Redesigning a minibinder against the chemotaxis protein CheW

The target was CheW from Erythrobacteraceae: MAEMVLIVTMAGEKVAVRTTLITTVIQLATVCPVPRAPEHVAGITALRSRGMLVIDCRVSLGENEVAECSVDNHAVVIEMEGHAYALAVDGVHDVSEIISGPAPVQVSLPGNWKNASEGMVELPTGSAMLVDPFRLIAGPVQEVDAA

The starting binder was: SLSIQERVLKFLDKILDWLKKKIEKAKNPEVKKFWEKLYEKVKEFRSKVSKKPYTKKEYRDLFNKLTDEEGSLIKILFGKFAINDPLMQKIFFQ

Co-folded model of the target and the binder:
């Protein structure tokens, strides 16, 4: 059975997201900032007259620089617990089958990439990191005291 | 200027051409069959669209019926190809 991924650019990196987790892809309209929202929430936008939160993937991945969402940005729509979220991405490129993987990443990943990554997959075009969109919606993981 | 019907047909032809390339490049028989199934569903949709002009709502209703049968991947493909195409975005996603 073929497993399919969408290839997008997040925080300057080409990554893969499982298509079974994606509701659709859209071009973002106006994004209205929400006062006092968490840093990774860029604002609110509308789809079919319903508001949805726009997620800044750079902030969720722990990058130092916050990118502003624009009307030319694209988003991957993810539903979680009955709510739709727009993951703002830098580009939408392809849909492709997974040949193999995911396999563990061999090096330490910077920022929140470690928590968002499911490992590396092999595609017909080469390797790509498989990313869990639900962890991007949750935002950057704060360090917690481990027992 | 092109009619809405002509714009929708050209949009569907882009998707069909892309799917044809995926079929031609696929080496795994199950992957090839997967792409062939999607190609036939989009081709059937194109056939319905080509018969007569419809309203924007009617195109959306036909699309919703199609996506109910094939799940999210057709929505993803239409969404991807509708990037930078405000009319197709309005028809299929708004």
């Amino acid at each position: 059975m073929a497993e399919m991924v969408l290839i997008v650019t997040m925080a300057g990196e080409k990554v893969a997201v499982r298509t079974t987790l994606i509701t659709t892809v859209i071009q973002l309209a106006t994004v209205c900032p929400v006062p006092r929202a968490p840093e990774h929430v860029a604002g609110i936008t509308a789809l079919r007259s319903r508001g949805m939160l726009v997620i800044d993937c750079r902030v969720s991945l722990g990058e130092n620089e916050v990118a502003e969402c624009s009307v030319d940005n694209h988003a991957v729509v993810i539903e979680m617990e009955g709510h739709a979220y727009a993951l703002a991405v830098d580009g939408v490129h392809d849909v492709s089958e997974i040949i193999s993987g995911p396999a563990p990443v061999q090096v330490s990943l910077p920022g929140n990439w470690k928590n968002a990554s499911e490992g590396m997959v092999e595609l017909p075009t080469g390797s790509a990191m498989l990313v869990d969109p639900f962890r991007l919606i949750a935002g950057p993981v704060q360090e917690v005291d481990a027992a | 200027s092109l009619s809405i019907q002509e714009r929708v047909l050209k949009f569907l032809d882009k998707i069909l051409d892309w799917l044809k390339k995926k079929i031609e490049k696929a080496k795994n028989p199950e992957v090839k069959k997967f792409w062939e199934k999607l190609y036939e569903k989009v081709k059937e949709f194109r056939s319905k669209v080509s018969k007569k002009p419809y309203t924007k709502k009617e195109y959306r209703d036909l699309f919703n019926k199609l996506t109910d049968e094939e799940g999210s991947l057709i929505k993803i493909l239409f969404g991807k190809f509708a990037i930078n195409d405000p009319l197709m975005q309005k028809i299929f996603f708004q």

All structures and binding effects described here were computed, and none was measured.

Round 1. L77W/F93W/Q94E gave much lower predicted affinity, and the starting design stayed as the parent sequence. Binder L77, in helix 4, had rested against target V95, while F93 and Q94 at the C-terminus had hydrogen-bonded through their backbones to the target's loop residue R48. The variant could not be placed reliably on CheW. A bulky tryptophan may have crowded the interface, though the three changes could not be separated.

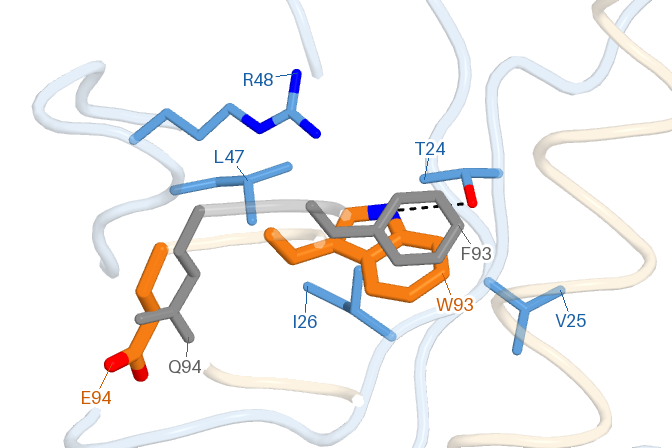
F93W and Q94E near target T24, V25, I26, L47 and R48, with old side chains in gray, new ones in orange and target residues in blue. The close-ups each come from a single predicted structure, whose polar contacts are dashed; the text goes by what most predictions agree on, which may be fewer bonds.

Round 2. With K75Q/I76V/I83A, all in helix 4, predicted affinity was lower. Q75 kept the backbone hydrogen bond to target T24 but lost the lysine's packing there, and V76 still met target T19 and I22. I83 had covered target V25, H74 and V92, whereas alanine reached only H74. New hydrogen bonds formed nearby, but probably did not repay the lost nonpolar contact.

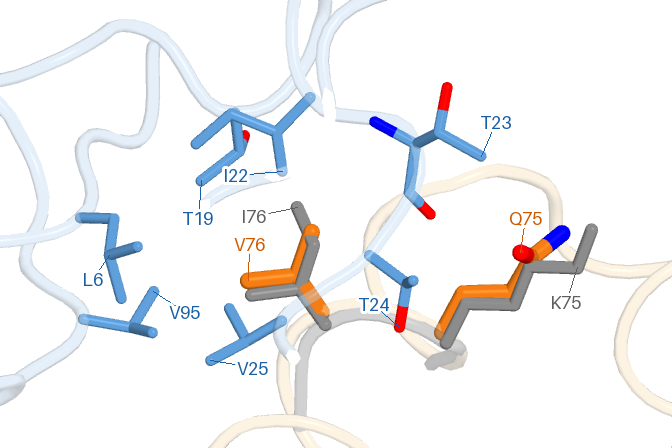
I76V and K75Q beside target T19, I22, T24 and V25.

Round 3. K22R/R60Y/S72G lowered predicted affinity. In helix 1, R22 preserved the lysine's salt bridge to target D94 but not its hydrogen bond to the V95 backbone. G72, in helix 4, gave up the serine's bonds to the target backbone at T19 and I22. Those losses may have outweighed an apparent gain in helix 3, where Y60 replaced a like-charge encounter with target R48 by packing and a hydrogen bond.

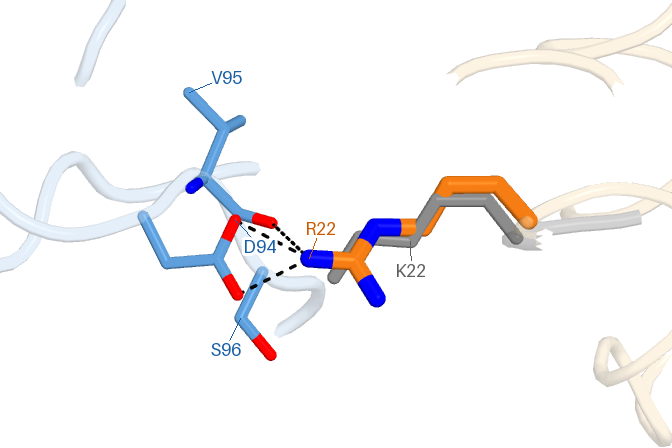
K22R next to target D94, V95 and S96.

Round 4. Predicted affinity fell sharply with K22Q/F34Y/F93M. Neutral Q22 lost both of the lysine's links to target D94 and V95. Y34, in helix 2, lay against target M4 as the phenylalanine had, and M93 lost the backbone bond to R48 and only grazed the target. Removing the salt bridge was a plausible cause, although it was not tested alone.

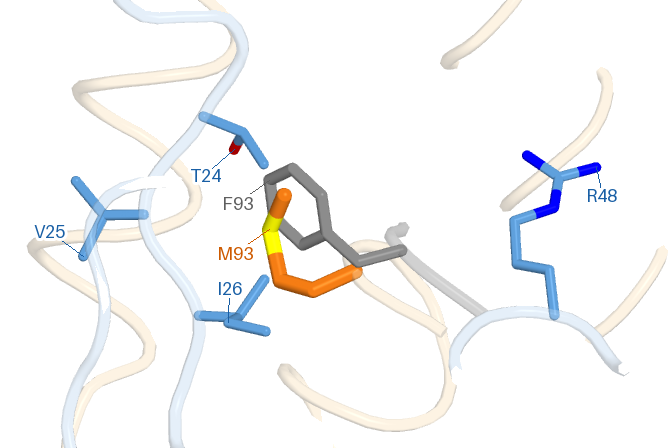
F93M by target T24, V25, I26 and R48.

Round 5. F34T/F93N raised predicted affinity, and this variant became the parent sequence. The smaller T34 still touched target M4. N93, in helix 5, lost the backbone bond to target R48 and merely brushed L47 and R48. No new contact explained the gain, but evidently neither position needed an aromatic ring.

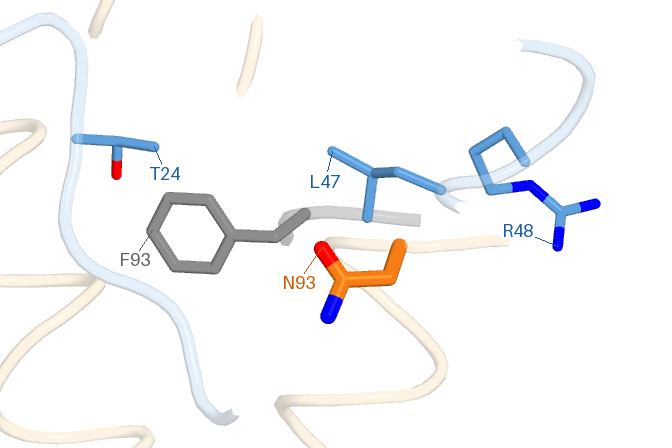
F93N near target T24, L47 and R48.

Round 6. For T34M/L77W/G79M, predicted affinity was far lower, and no dependable model of the complex emerged. In the parent sequence, T34 met target M4, L77 met V95, and G79 lay just off the strand residues T24 and V25. Every change added bulk. L77W had also been part of round 1, suggesting too little room for tryptophan beside V95.

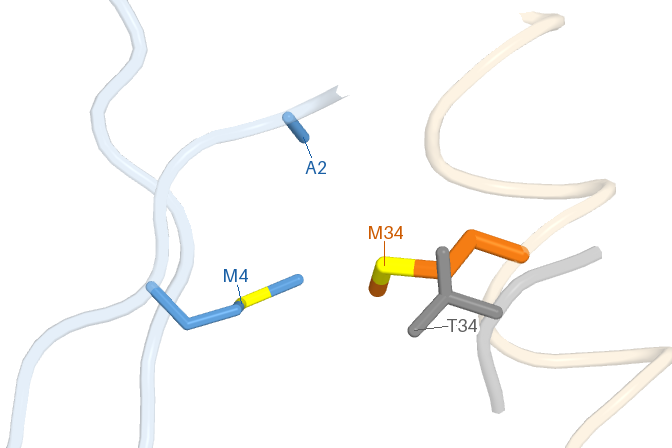
T34M alongside target A2 and M4.

Round 7. K27S/L73N came out lower in predicted affinity. Binder position 27, in a loop, stayed clear of the target with either residue. In helix 4, L73 had nestled against target M4 and T19, and asparagine exchanged that for a hydrogen bond to T19. Although helix 2 gained contacts with the target's N-terminus, the site probably preferred a nonpolar side chain.

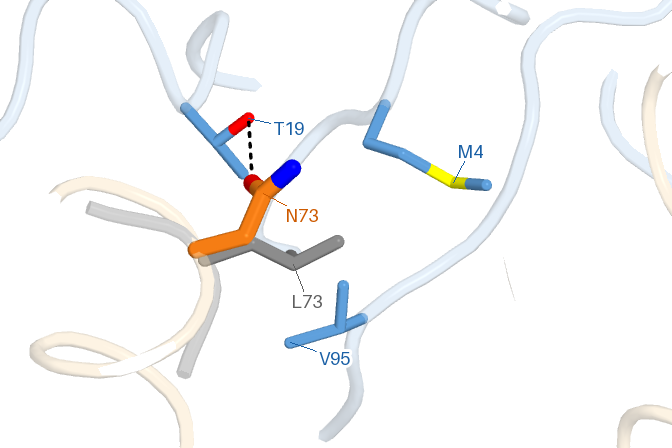
L73N with target M4, T19 and V95.

Round 8. I76H/K80R brought a large drop in predicted affinity, with no trustworthy placement on the target. Both positions lie in helix 4, where I76 had contacted target T19 and I22, and K80 had leaned on V92. A polar ring or a broad guanidinium group might fit these largely nonpolar spots poorly, and either could have been responsible.

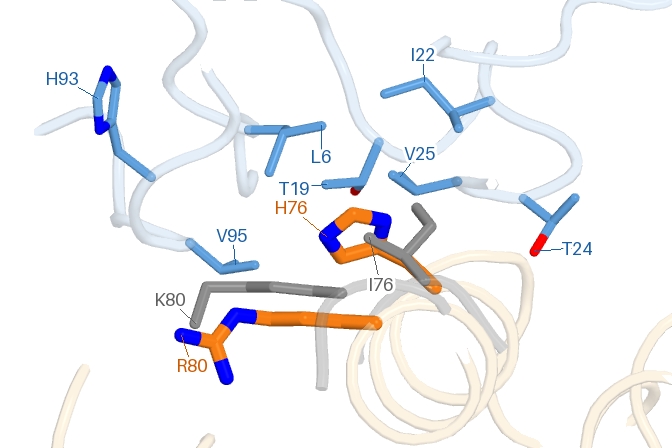
I76H and K80R among target L6, T19, I22, H93 and V95.

Round 9. Predicted affinity was higher with S72R/L77I/G79S, and all three helix 4 changes entered the parent sequence. R72 hydrogen-bonded to the target backbone at T19 and I22, where serine had by then reached only T19. I77 drew back from target V95. S79 turned a glancing approach into hydrogen bonds with target T24 and the V25 backbone, plus packing against V25. Elsewhere, binder W18 gained a bond to target D94, and T34 reached M1 and A2. A small hydroxyl suits an exposed strand edge, so S79 was an attractive but unproven explanation.

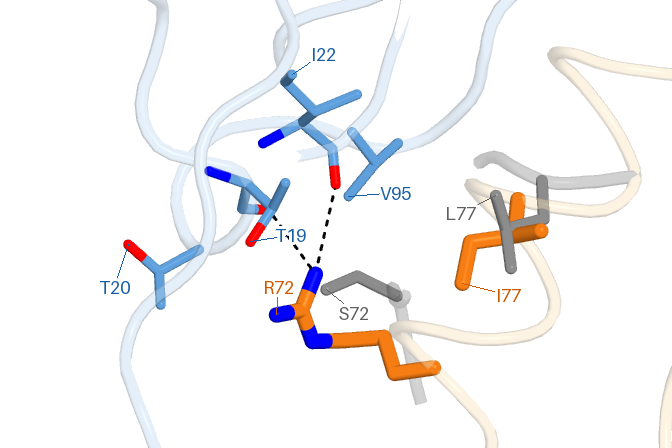
S72R and L77I near target T19, T20, I22 and V95.

Round 10. K22R/W35R/R72Q left predicted affinity much lower. R22 kept the lysine's contacts and added a salt bridge to target E97, while Q72 let go of the T19 and I22 backbone. In helix 2, W35 had spread across target M4, V95 and S96, but arginine engaged only E97, also through a salt bridge. Neighboring W18 and T34 lost contacts too. Extra charge pairing apparently could not replace the broad indole surface.

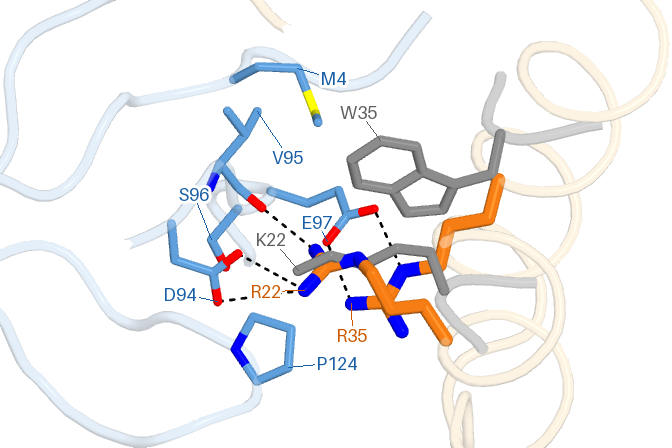
W35R and K22R facing target M4, D94, V95, S96 and E97.

Round 11. E69G/E70N/I76V left predicted affinity about the same, and the parent sequence was retained. Both helix 4 glutamates had touched target M1 and their replacements did not, so these contacts seemed dispensable. V76 maintained the isoleucine's contacts with target T19 and I22. Its tolerance here pointed toward K75Q or I83A as the problem in round 2.

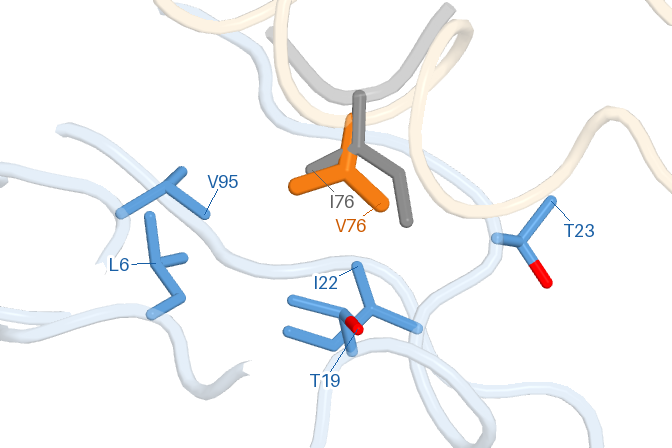
I76V beside target L6, T19, I22 and T23.

Round 12. A steep fall in predicted affinity followed W35E/E69R/Q89L. E35 surrendered the tryptophan's packing and put a negative charge near target E97. R69 still touched target M1, and L89, in helix 5, lay against Q27 without the glutamine's hydrogen bond. As in round 10, replacing W35 came with lost contacts at binder W18 and T34, this time probably compounded by repulsion.

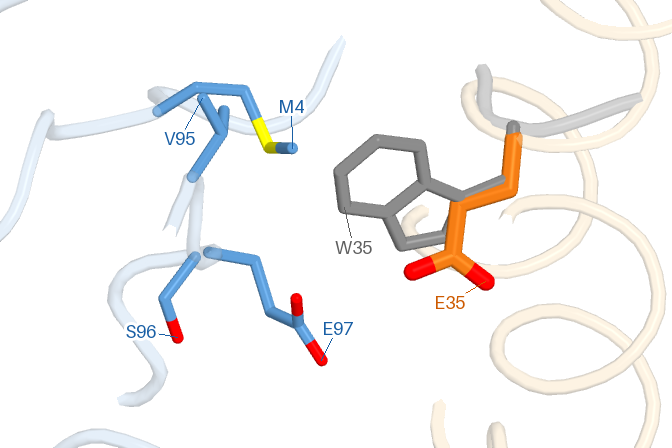
W35E near target M4, V95, S96 and E97.

Round 13. W18Y/K22Y/I83W had far lower predicted affinity and yielded no credible bound arrangement. W18 and K22 had together held target D94 and V95 from helix 1, and I83 had sat against H74 and V92. Tyrosine cannot form the lysine's salt bridge, and tryptophan may have been too large at 83, but no single cause could be identified.

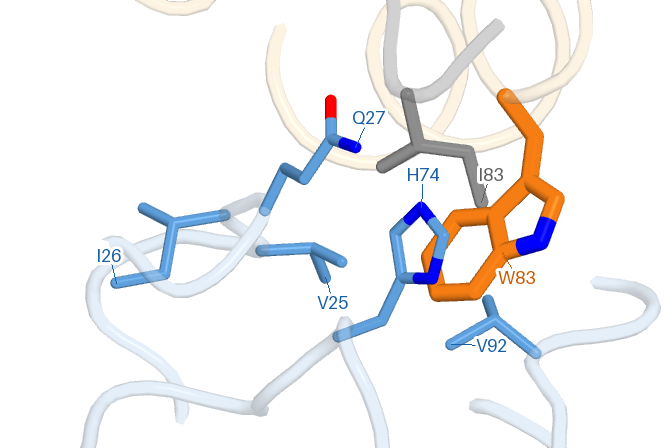
I83W with target V25, Q27, H74 and V92.

Round 14. Predicted affinity was essentially unchanged by K80T/I83V, which was not carried forward. T80 traded the lysine's hydrogen bond to the target H93 backbone for contact with L6 and V92. V83 stayed against target H74 and touched V25 in place of V92. Compact, branched side chains seemed able to cover this patch between them.

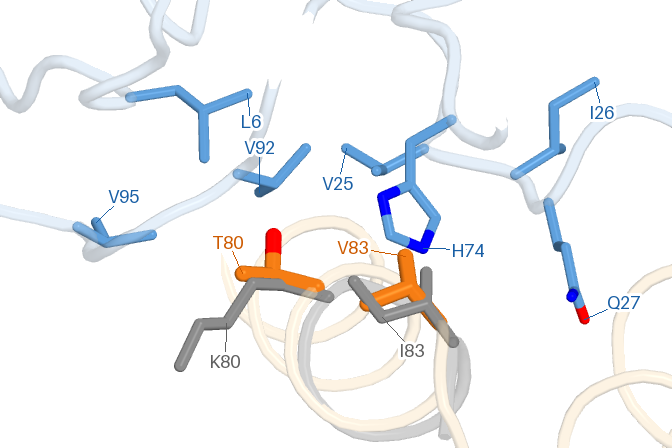
I83V and K80T by target L6, V25, H74 and V92.

Round 15. R72K/N93S made no clear difference to predicted affinity, so the parent sequence stood. K72 lost the arginine's hydrogen bonds to the target backbone at T19 and I22, and S93, like the asparagine, only skimmed the target. The R72 bonds therefore looked optional, which made R72Q a less likely cause of the fall in round 10.

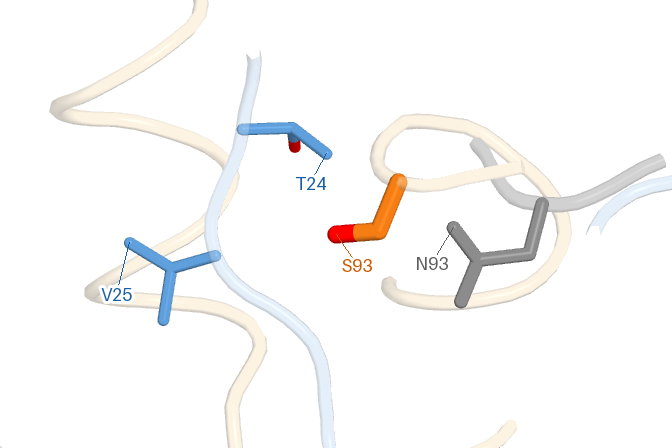
N93S near target T24 and V25, with the old binder superimposed on the new pose.

Round 16. K22D/F92Y reduced predicted affinity greatly. D22 lost the links to target D94 and V95, and gave the binder an acid where a base had complemented D94. Y92, in helix 5, lost the backbone bond to target R48, and binder W18 and W35 each shed contact as well. Together with round 4, this suggested that the positive charge at 22 mattered.

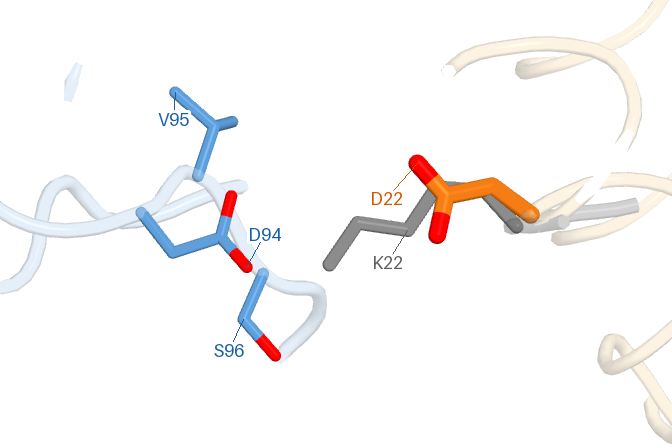
K22D opposite target D94, V95 and S96.

Round 17. With F92L/N93D/Q94E, predicted affinity stayed roughly level, and the changes were not kept. L92 lost the backbone bond to target R48, while D93 and E94 hovered near R48 and S49 without forming a salt bridge. The binder's tail appeared to contribute little, which strengthened the case against K22D in round 16 and against the tryptophans in round 1.

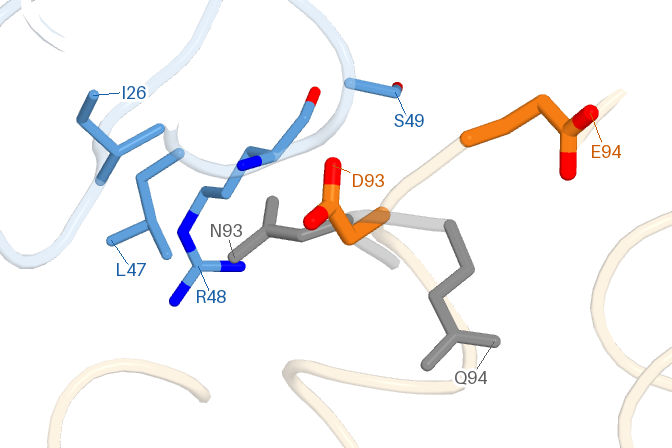
N93D and Q94E near target I26, L47, R48 and S49.

Round 18. E70L/Q89A resulted in much lower predicted affinity. L70 lost the glutamate's contact with target M1, and A89 lost the hydrogen bond to Q27. The binder also shifted, loosening the hold of T34 and W35 on target A2, M4 and S96. The M1 and Q27 contacts had both disappeared harmlessly in round 11, so their loss alone did not explain this result.

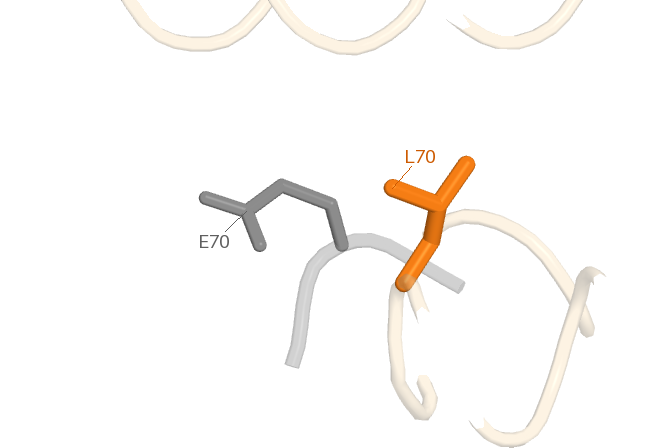
E70L, with the old binder superimposed on the new pose and no target residue close enough to draw.

The best design was the parent sequence from round 9, carrying F34T/S72R/L77I/G79S/F93N. Its predicted affinity was far higher than that of the start, and its interface was modelled with confidence.

Its sequence was: SLSIQERVLKFLDKILDWLKKKIEKAKNPEVKKTWEKLYEKVKEFRSKVSKKPYTKKEYRDLFNKLTDEEGRLIKIIFSKFAINDPLMQKIFNQ

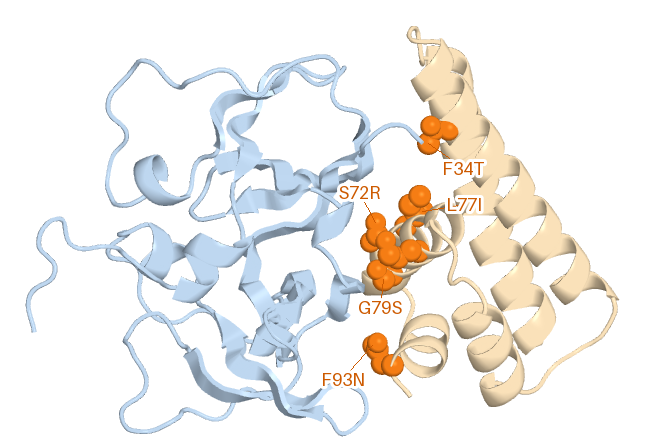
The final complex, with the target in pale blue, the binder in pale orange and the side chains that differ from the start as orange spheres.

What the predictions favored must be inferred from combined changes. At the target's D94 to E97 strand and nearby M4, they favored binder W18, K22 and W35: broad aromatic surfaces around V95 and a lysine paired with D94. Every variant that replaced K22, even with arginine, or W35 had lower predicted affinity. Threonine was enough at binder position 34 to meet the target's N-terminus.

Along binder helix 4, they favored moderately sized nonpolar residues: leucine at 73 against target M4 and T19, isoleucine or valine at 76 against T19 and I22, isoleucine or leucine at 77, and isoleucine or valine at 83 beside H74. Serine at 79 supplied hydrogen bonds to target T24 and V25, and glutamine at 89, facing Q27, seemed worth keeping. Binder positions 72, 80 and 92 to 94 allowed some variation. The changes to avoid, by these predictions, were bulky rings at 76, 77 or 83, alanine at 83, a polar residue at 73, a charge at 35, and an acid facing target D94.